# Editing a minibinder against an FCP1 homology domain-containing protein

The target is an FCP1 homology domain-containing protein from Pentapetalae.

Target sequence: MKRTIILDLDETLVHATTHLPGVKHDFMVMVKMEREIMPIFVVKRPGVTEFLERLGENYKVVVFTAGLEEYASQVLDKLDKNGVISQRLYRDSCTEVNGKYVKDLSLVVGKDLRSALIVNDNPSSYSLQPENGVPIKAFVDDLKDQELLNLVEFLESCYAYEDMRDAVTDLLAN

Starting binder sequence: MSGKTFEELKQILIDRVEEAIELSEEGKEELDRQLDKVVEILMGAIPYITDDDLQEVADFFINQ

Backbone model:
């Protein structure tokens, strides 16, 4: 079966704020939380559209976010117009450990951890399967950021490994 | 949207919502109250608010 790349949303693919960002935002979403309506300004990480399209050529692409569905589903609808993301997991799929939201990869790939990697700016998010985590610098507003472009080349090379965790071990050794 | 006042921006949004759906008198009053809150936030982001942003706001209320 197709191998899986699991992606965080906030600070990995986008940065979202309730206040004016320091750069021009790409789009806005409207979130209703109980009785509050909140506009949220979203900045896309440079290269995110190409990143998703290239990953989708060889991988099943899953987004797993600690964000609430009411917010994250709207962001993903605007971000993934070509439907590359085949599965979306939100806060309600996270495991809460010591007040932090942790992403259990077994919800996506069961016991087949050789065939999945998770990209997340916060390593504590994948602490249940630390060998499956690919670190990435958190994105806020650096529009010259090339992290997704470099990462997609790495992730494309991972397909050649029988156990993709070995590719991450090699990456981190350098 | 540089140069728009609070009242002008609010009226643009009211017009878009009311052109798309018919509201009861109670619905118009609720829209007015909710838009006060939203437009105040948007005024803090001028001039960076785009027409697409305004349509996003209008669509939110249209699809309620």
């Amino acid at each position: 079966m197709k191998r899986t790349i699991i992606l965080d949303l906030d600070e990995t693919l986008v940065h979202a704020t309730t206040h004016l960002p320091g750069v021009k935002h790409d789009f806005m979403v409207m979130v209703k939380m109980e009785r509050e309506i909140m506009p949220i300004f979203v900045v896309k990480r440079p290269g995110v559209t190409e990143f998703l399209e290239r990953l989708g050529e060889n991988y099943k692409v899953v987004v797993f976010t600690a964000g609430l569905e009411e917010y994250a589903s709207q962001v993903l609808d605007k971000l993934d117009k070509n439907g590359v993301i085949s599965q979306r997991l939100y806060r309600d799929s996270c495991t809460e450990v010591n007040g932090k939201y942790v992403k259990d990869l077994s919800l996506v790939v069961g016991k087949d951890l050789r065939s999945a990697l998770i990209v997340n700016d916060n390593p504590s998010s994948y602490s249940l399967q630390p060998e499956n985590g690919v670190p990435i610098k958190a994105f806020v507003d650096d529009l010259k950021d090339q992290e997704l472009l470099n990462l997609v080349e790495f992730l494309e090379s991972c397909y050649a490994y029988e156990d993709m965790r070995d590719a991450v071990t090699d990456l981190l050794a350098n | 949207m540089s140069g728009k006042t609070f009242e002008e921006l609010k009226q643009i949004l009211i017009d878009r919502v009311e052109e798309a759906i018919e509201l009861s008198e109670e619905g118009k009053e609720e829209l007015d109250r909710q838009l006060d809150k939203v437009v105040e936030i948007l005024m803090g982001a001028i001039p960076y608010i785009t027409d697409d942003d305004l349509q996003e706001v209008a669509d939110f209320f249209i699809n309620q």

However plausible they look, the structures and binding effects described here are computed predictions, not measurements.

## Ala45 to Val, Asp53 to Gln and Gln64 to Met

Introduce Ala45 to Val, Asp53 to Gln and Gln64 to Met, and what you get is a large decline in predicted binding. In the starting design, our first baseline, Ala45 in helix 2 rests against the target's Leu20 and Phe41. Asp53 in helix 3 hydrogen-bonds to the target's His25, while Gln64 only grazes its Lys32. The variant cannot be placed reliably, so crowding at 45 and a disturbed hydrogen bond at 53 are only possible explanations.

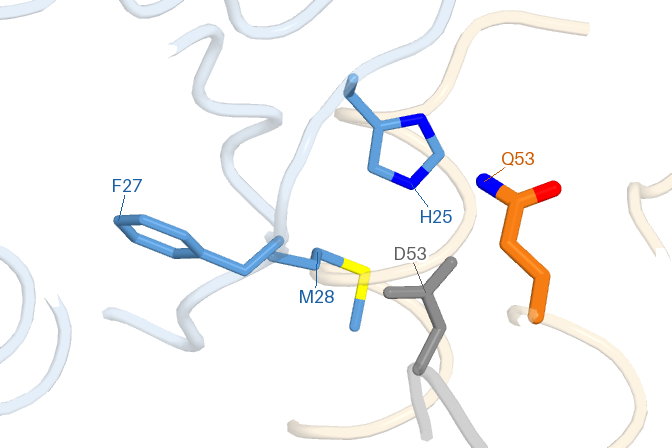
Asp53 to Gln, laid onto the earlier design's pose near target His25, Phe27 and Met28, with the old side chain gray, the new one orange and target residues blue. Dashes in these pictures mark polar contacts in a single prediction; a bond that most other predictions lack is treated as absent in the text.

## Gly44 to Pro and Ile49 to Leu

Once Gly44 to Pro and Ile49 to Leu are introduced, the design becomes a tighter binder in the prediction. Position 44 still brushes the target's Leu20, and loop position 49 still lies against its Phe41. The new contacts arise elsewhere: binder Leu42 meets target Pro39, and binder Glu56 meets target Val29. Proline restricts the backbone and leucine branches differently from isoleucine, so either might adjust how the helices sit. Both edits enter the baseline.

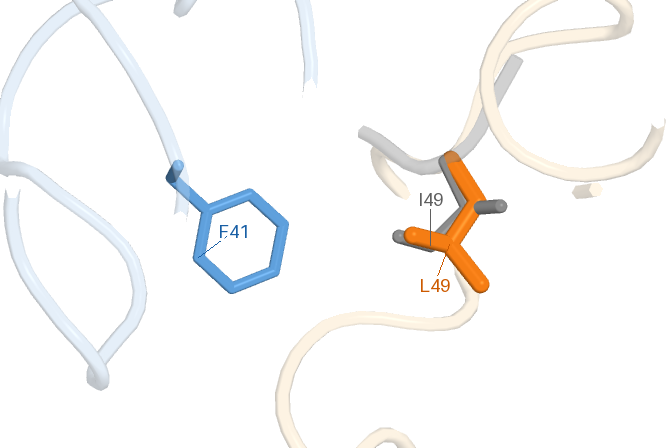
Ile49 to Leu beside the target's Phe41.

## Leu49 to Ala and Phe60 to Leu

With Leu49 to Ala and Phe60 to Leu, the binder is predicted to hold the target much less tightly. In the baseline, Leu49 covers the target's Phe41, and Phe60 in helix 3 spreads across Met30, Lys32 and Ile37 on the target's strands. No trustworthy pose emerges for the variant. Both edits shrink a hydrophobic side chain, which probably leaves too little surface to bury.

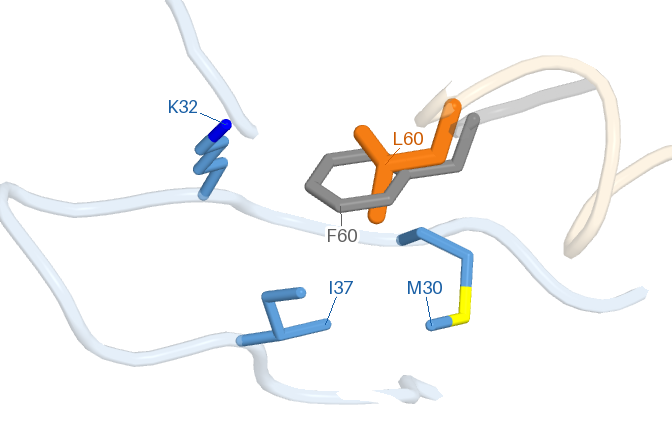
Phe60 to Leu, with target Met30, Lys32 and Ile37.

## Gln34 to Asn, Val57 to Leu and Phe60 to Leu

Next come Gln34 to Asn, Val57 to Leu and Phe60 to Leu, a combination expected to bind far more loosely than the baseline. The binder's Gln34 normally touches target Ile37, and its Val57 sits on target Met30. The variant's placement is uncertain. Losing the Phe60 ring is the feature shared with the previous variant, though a shorter residue 34 or bulkier residue 57 could also hurt.

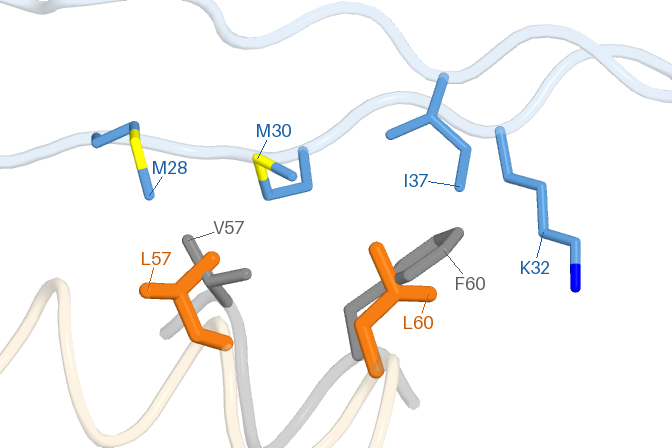
Phe60 to Leu and Val57 to Leu, with target Met28, Met30, Lys32 and Ile37.

## Ile41 to Val and Asp53 to Ile

As for Ile41 to Val and Asp53 to Ile, this variant binds much more loosely in the model and has no dependable pose. Valine trims the side chain that lies on the target's Pro39. Isoleucine at 53 has no polar group to keep the hydrogen bond to the target's His25, which seems the more serious chemical change.

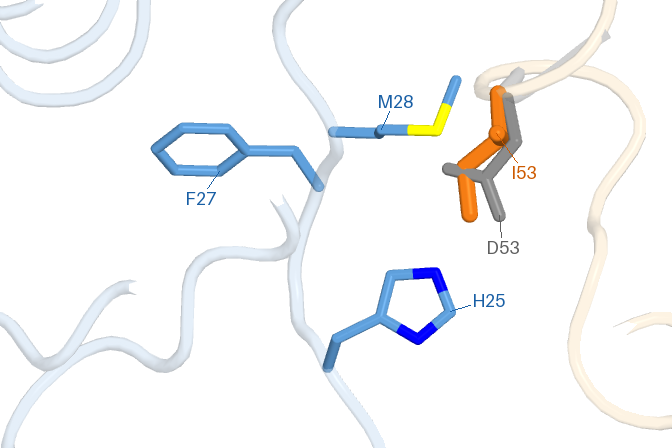
Asp53 to Ile, laid onto the earlier design's pose near target His25, Phe27 and Met28.

## Tyr48 to His and Asp53 to Glu

Introduced into the binder, Tyr48 to His and Asp53 to Glu give a predicted affinity that is badly compromised. Residue 48 moves from the target's Leu20 to its Lys24. Glu53 keeps the hydrogen bond to target His25 but no longer nestles against that residue or Met28. Despite new contacts elsewhere, binder Val38 leaves target Met30, and binder Glu56 leaves target Met28 and Val29. The longer acid may keep its bond at the cost of close packing.

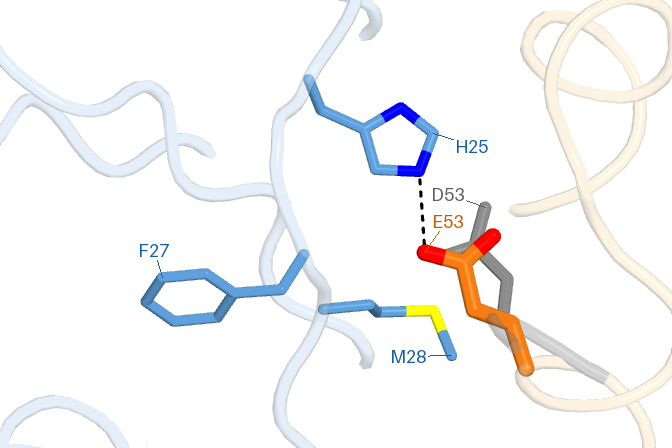
Asp53 to Glu, with target His25, Phe27 and Met28.

## Gln34 to Leu and Tyr48 to His

Introduce Gln34 to Leu and Tyr48 to His, and you get essentially no shift in predicted binding. Leu34 keeps the contact with target Ile37, and His48 keeps the one with target Leu20. Histidine is tolerated here, which points toward Glu53 as the previous variant's problem, although the accompanying edits differ. The baseline stays as it is.

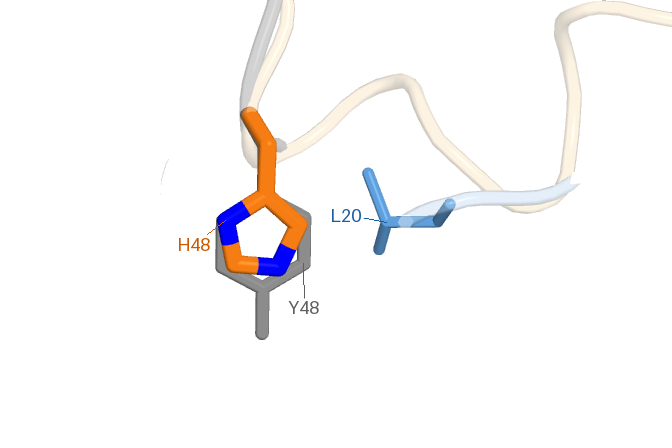
Tyr48 to His beside the target's Leu20.

## Tyr48 to Gln, Glu56 to Phe and Phe60 to Tyr

Once Tyr48 to Gln, Glu56 to Phe and Phe60 to Tyr are in place, the design becomes a much weaker binder by prediction. Gln48 still touches target Leu20. Phe56 lies against the target's Met28, Val29, Met30 and Lys78, but cannot form the salt bridge that Glu56 makes with Lys78. Tyr60 loses contact with target Lys32. Added hydrophobic contact apparently does not make up for these changes.

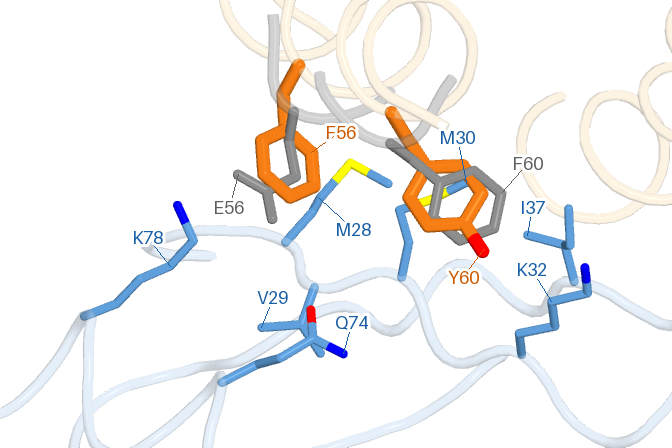
Glu56 to Phe and Phe60 to Tyr, with target residues including Met28, Met30, Lys32 and Lys78.

## Val38 to Glu and Glu56 to Asp

With Val38 to Glu and Glu56 to Asp, the modelled binder appears to bind far less tightly. It has no reliable pose, so we can only reason from the baseline. Val38 in helix 2 sits against the target's Met30 and Ile37, where burying a charge should be costly. Aspartate at 56 keeps the negative charge but has less reach toward target Lys78.

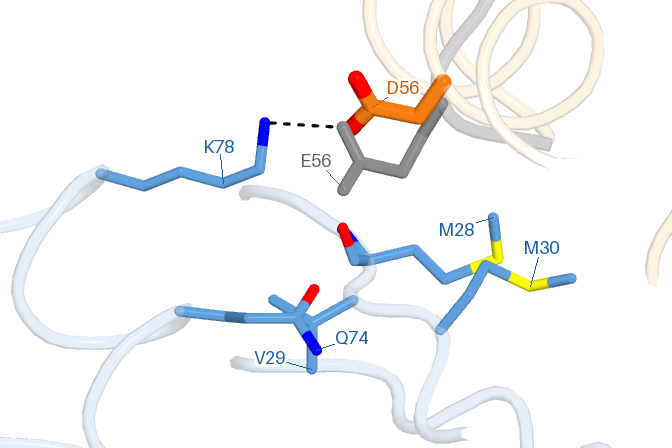
Glu56 to Asp, with target residues including Met28, Val29 and Lys78.

## Ile41 to Thr, Tyr48 to Trp and Asp51 to Glu

Next are Ile41 to Thr, Tyr48 to Trp and Asp51 to Glu, together predicted to bind more tightly than the baseline. Where tyrosine reaches only Leu20, the broader tryptophan ring also covers Pro21, Val23 and Lys24 of the same target loop. That is the likeliest source of the gain, though no variant isolates it.

Thr41 keeps the contact with target Pro39, and position 51 has no steady partner before or after. Binder Leu42 gains target Met28 and Phe41, while Asp53 packs less closely on target His25 and Glu56 leaves target Met28. All three edits are carried forward.

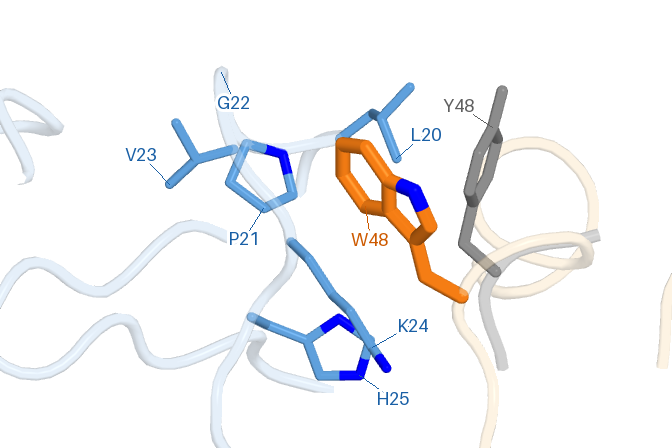
Tyr48 to Trp beside the target loop from Leu20 to His25.

## Pro44 to Lys, Glu56 to Asn and Phe60 to Leu

Turning to Pro44 to Lys, Glu56 to Asn and Phe60 to Leu, the variant is computed to bind much more loosely than the new baseline. Pro44 only skims target Leu20, but the other edits remove the charge that pairs with target Lys78 and the ring over target Met30, Lys32 and Ile37. Either loss could matter, and the pose is too uncertain to tell.

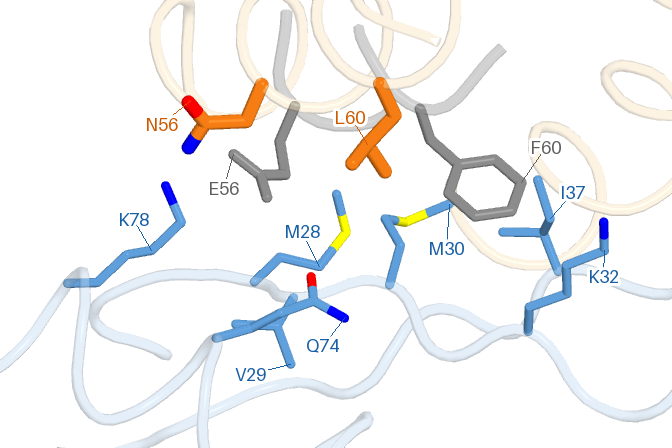
Glu56 to Asn and Phe60 to Leu, with target residues including Met30, Lys32, Ile37 and Lys78.

## Leu42 to Lys and Trp48 to Phe

Introduced together, Leu42 to Lys and Trp48 to Phe give a sharply reduced predicted affinity. Lys42 forms a salt bridge with the target's Glu36 and still touches its Pro39, but gives up its Met28 and Phe41. Phe48 retains only Leu20 of the target loop, and binder Gln34, Val38 and Thr41 also lose contacts. An ion pair seems a poor exchange for this hydrophobic packing.

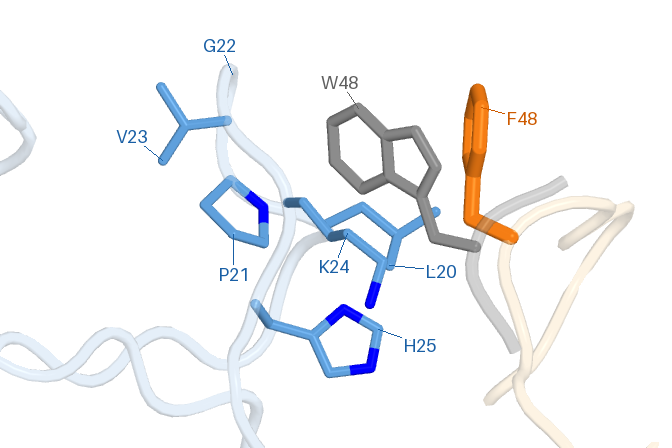
Trp48 to Phe beside the target loop from Leu20 to His25.

## Lys37 to Ala, Glu56 to Met and Phe61 to Val

Introduce Lys37 to Ala, Glu56 to Met and Phe61 to Val, and the result is a steep decline in predicted binding. Binder position 37 makes no lasting contact in either form. Met56 trades the salt bridge to target Lys78 for contact with target Met28 and Met30. Val61 no longer reaches target Ile37, and Trp48 slips off target Pro21. The lost bridge and lost ring are both plausible causes.

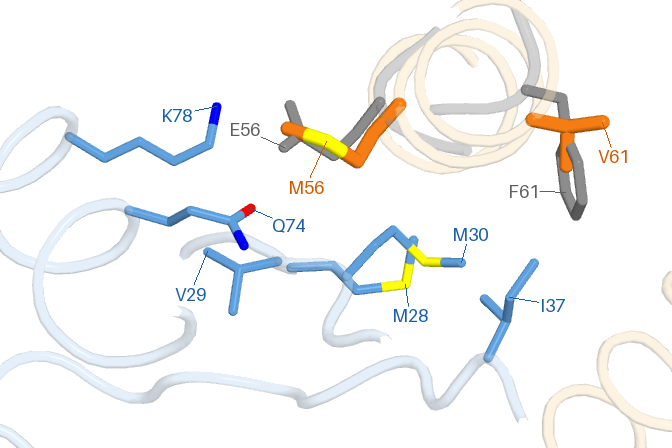
Glu56 to Met and Phe61 to Val, with target residues including Met28, Met30, Ile37 and Lys78.

## Ala45 to Leu and Leu49 to Asp

Once Ala45 to Leu and Leu49 to Asp are introduced, the design is expected to be a far weaker binder. Alanine sits snugly on the target's Phe41, whereas the larger leucine only grazes its Thr18, Leu20 and Phe41. Asp49 loses Leu49's light contacts with target His25, Met28 and Phe41. Binder Gln34, Val38 and Leu42 also lose contacts, suggesting that bulk at 45 or charge at 49 displaces helix 2.

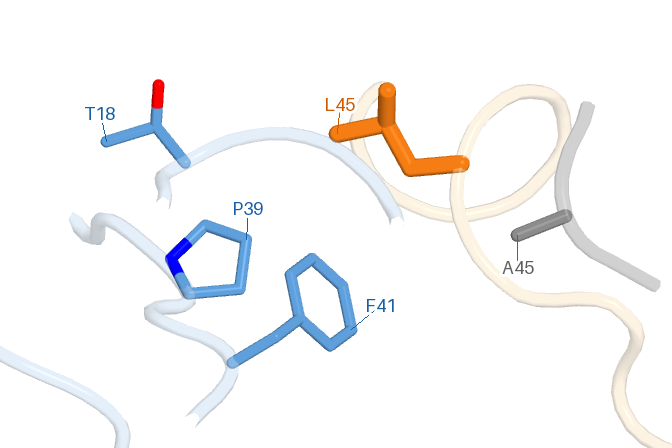
Ala45 to Leu, with the old binder laid onto the new pose near target Thr18, Pro39 and Phe41.

## Val38 to Gln, Glu56 to Asp and Gln64 to Glu

With Val38 to Gln, Glu56 to Asp and Gln64 to Glu, the binder appears in the model to bind much less tightly. Gln38 hydrogen-bonds to the backbone of target Ile37, Asp56 keeps the salt bridge to target Lys78, and Glu64 adds one to target Lys32. However, position 38 loses target Pro39, and binder Leu42 loses target Met28 and Phe41. Again, new polar bonds seem unable to replace close hydrophobic packing.

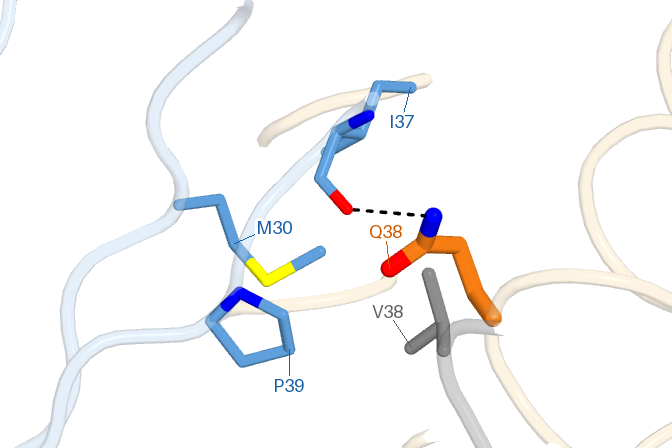
Val38 to Gln, with target Met30, Ile37 and Pro39.

## Gln34 to Phe and Phe60 to Ile

Now take Gln34 to Phe and Phe60 to Ile, which are predicted to bind far more loosely than the baseline. Phe34 touches target Ile37, as glutamine does. Ile60 keeps target Met30 but loses Lys32 and Ile37. Binder Val38 also leaves target Ile37, and Trp48 leaves target Pro21 and Val23. The branched side chain probably cannot span the patch that a flat ring covers.

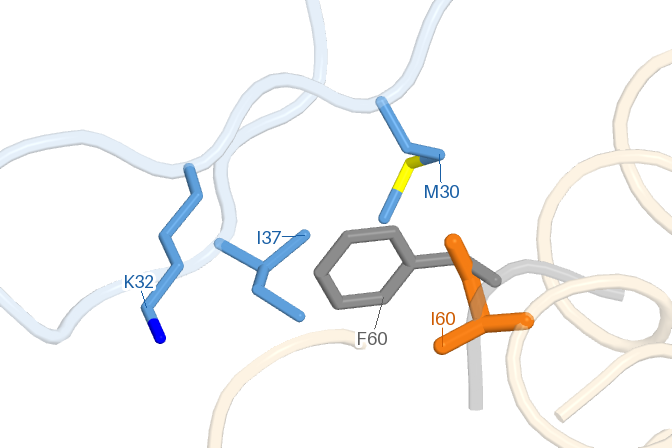
Phe60 to Ile, with target Met30, Lys32 and Ile37.

## The final design and what the target wants

The best design carries Ile41 to Thr, Gly44 to Pro, Tyr48 to Trp, Ile49 to Leu and Asp51 to Glu. It has a confidently modelled interface and is predicted to bind far better than the start.

Final binder sequence: MSGKTFEELKQILIDRVEEAIELSEEGKEELDRQLDKVVETLMPAIPWLTEDDLQEVADFFINQ

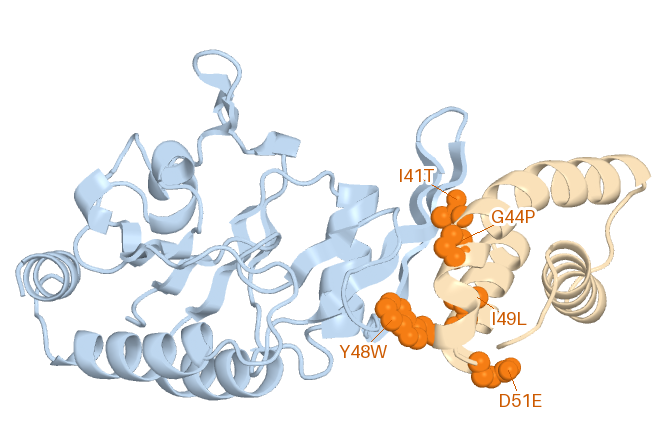
The whole final complex, with the target pale blue, the binder pale orange and side chains that differ from the start as orange spheres.

Because every variant combines edits, preferences at single positions are inferences. The predictions favor hydrophobic coverage of the target's strand residues Met28, Met30, Ile37, Pro39 and Phe41. The binder supplies this with Val38, Leu42 and a small Ala45 in helix 2, and Val57, Phe60 and Phe61 in helix 3. They also favor a broad tryptophan at binder position 48 against the target loop from Leu20 to Lys24, with leucine next door at 49. Binder positions 34 and 41 seem more tolerant.

Two acids complete the favored interface: the binder's Asp53, hydrogen-bonded to target His25, and its Glu56, paired with target Lys78. Every variant that replaces either acid, or Phe60, has much weaker predicted binding, even when the substitute is chemically similar. The predictions also argue against polar or charged side chains at binder positions 38, 42 and 49, against extra bulk at 45, and against giving up hydrophobic packing to gain a salt bridge.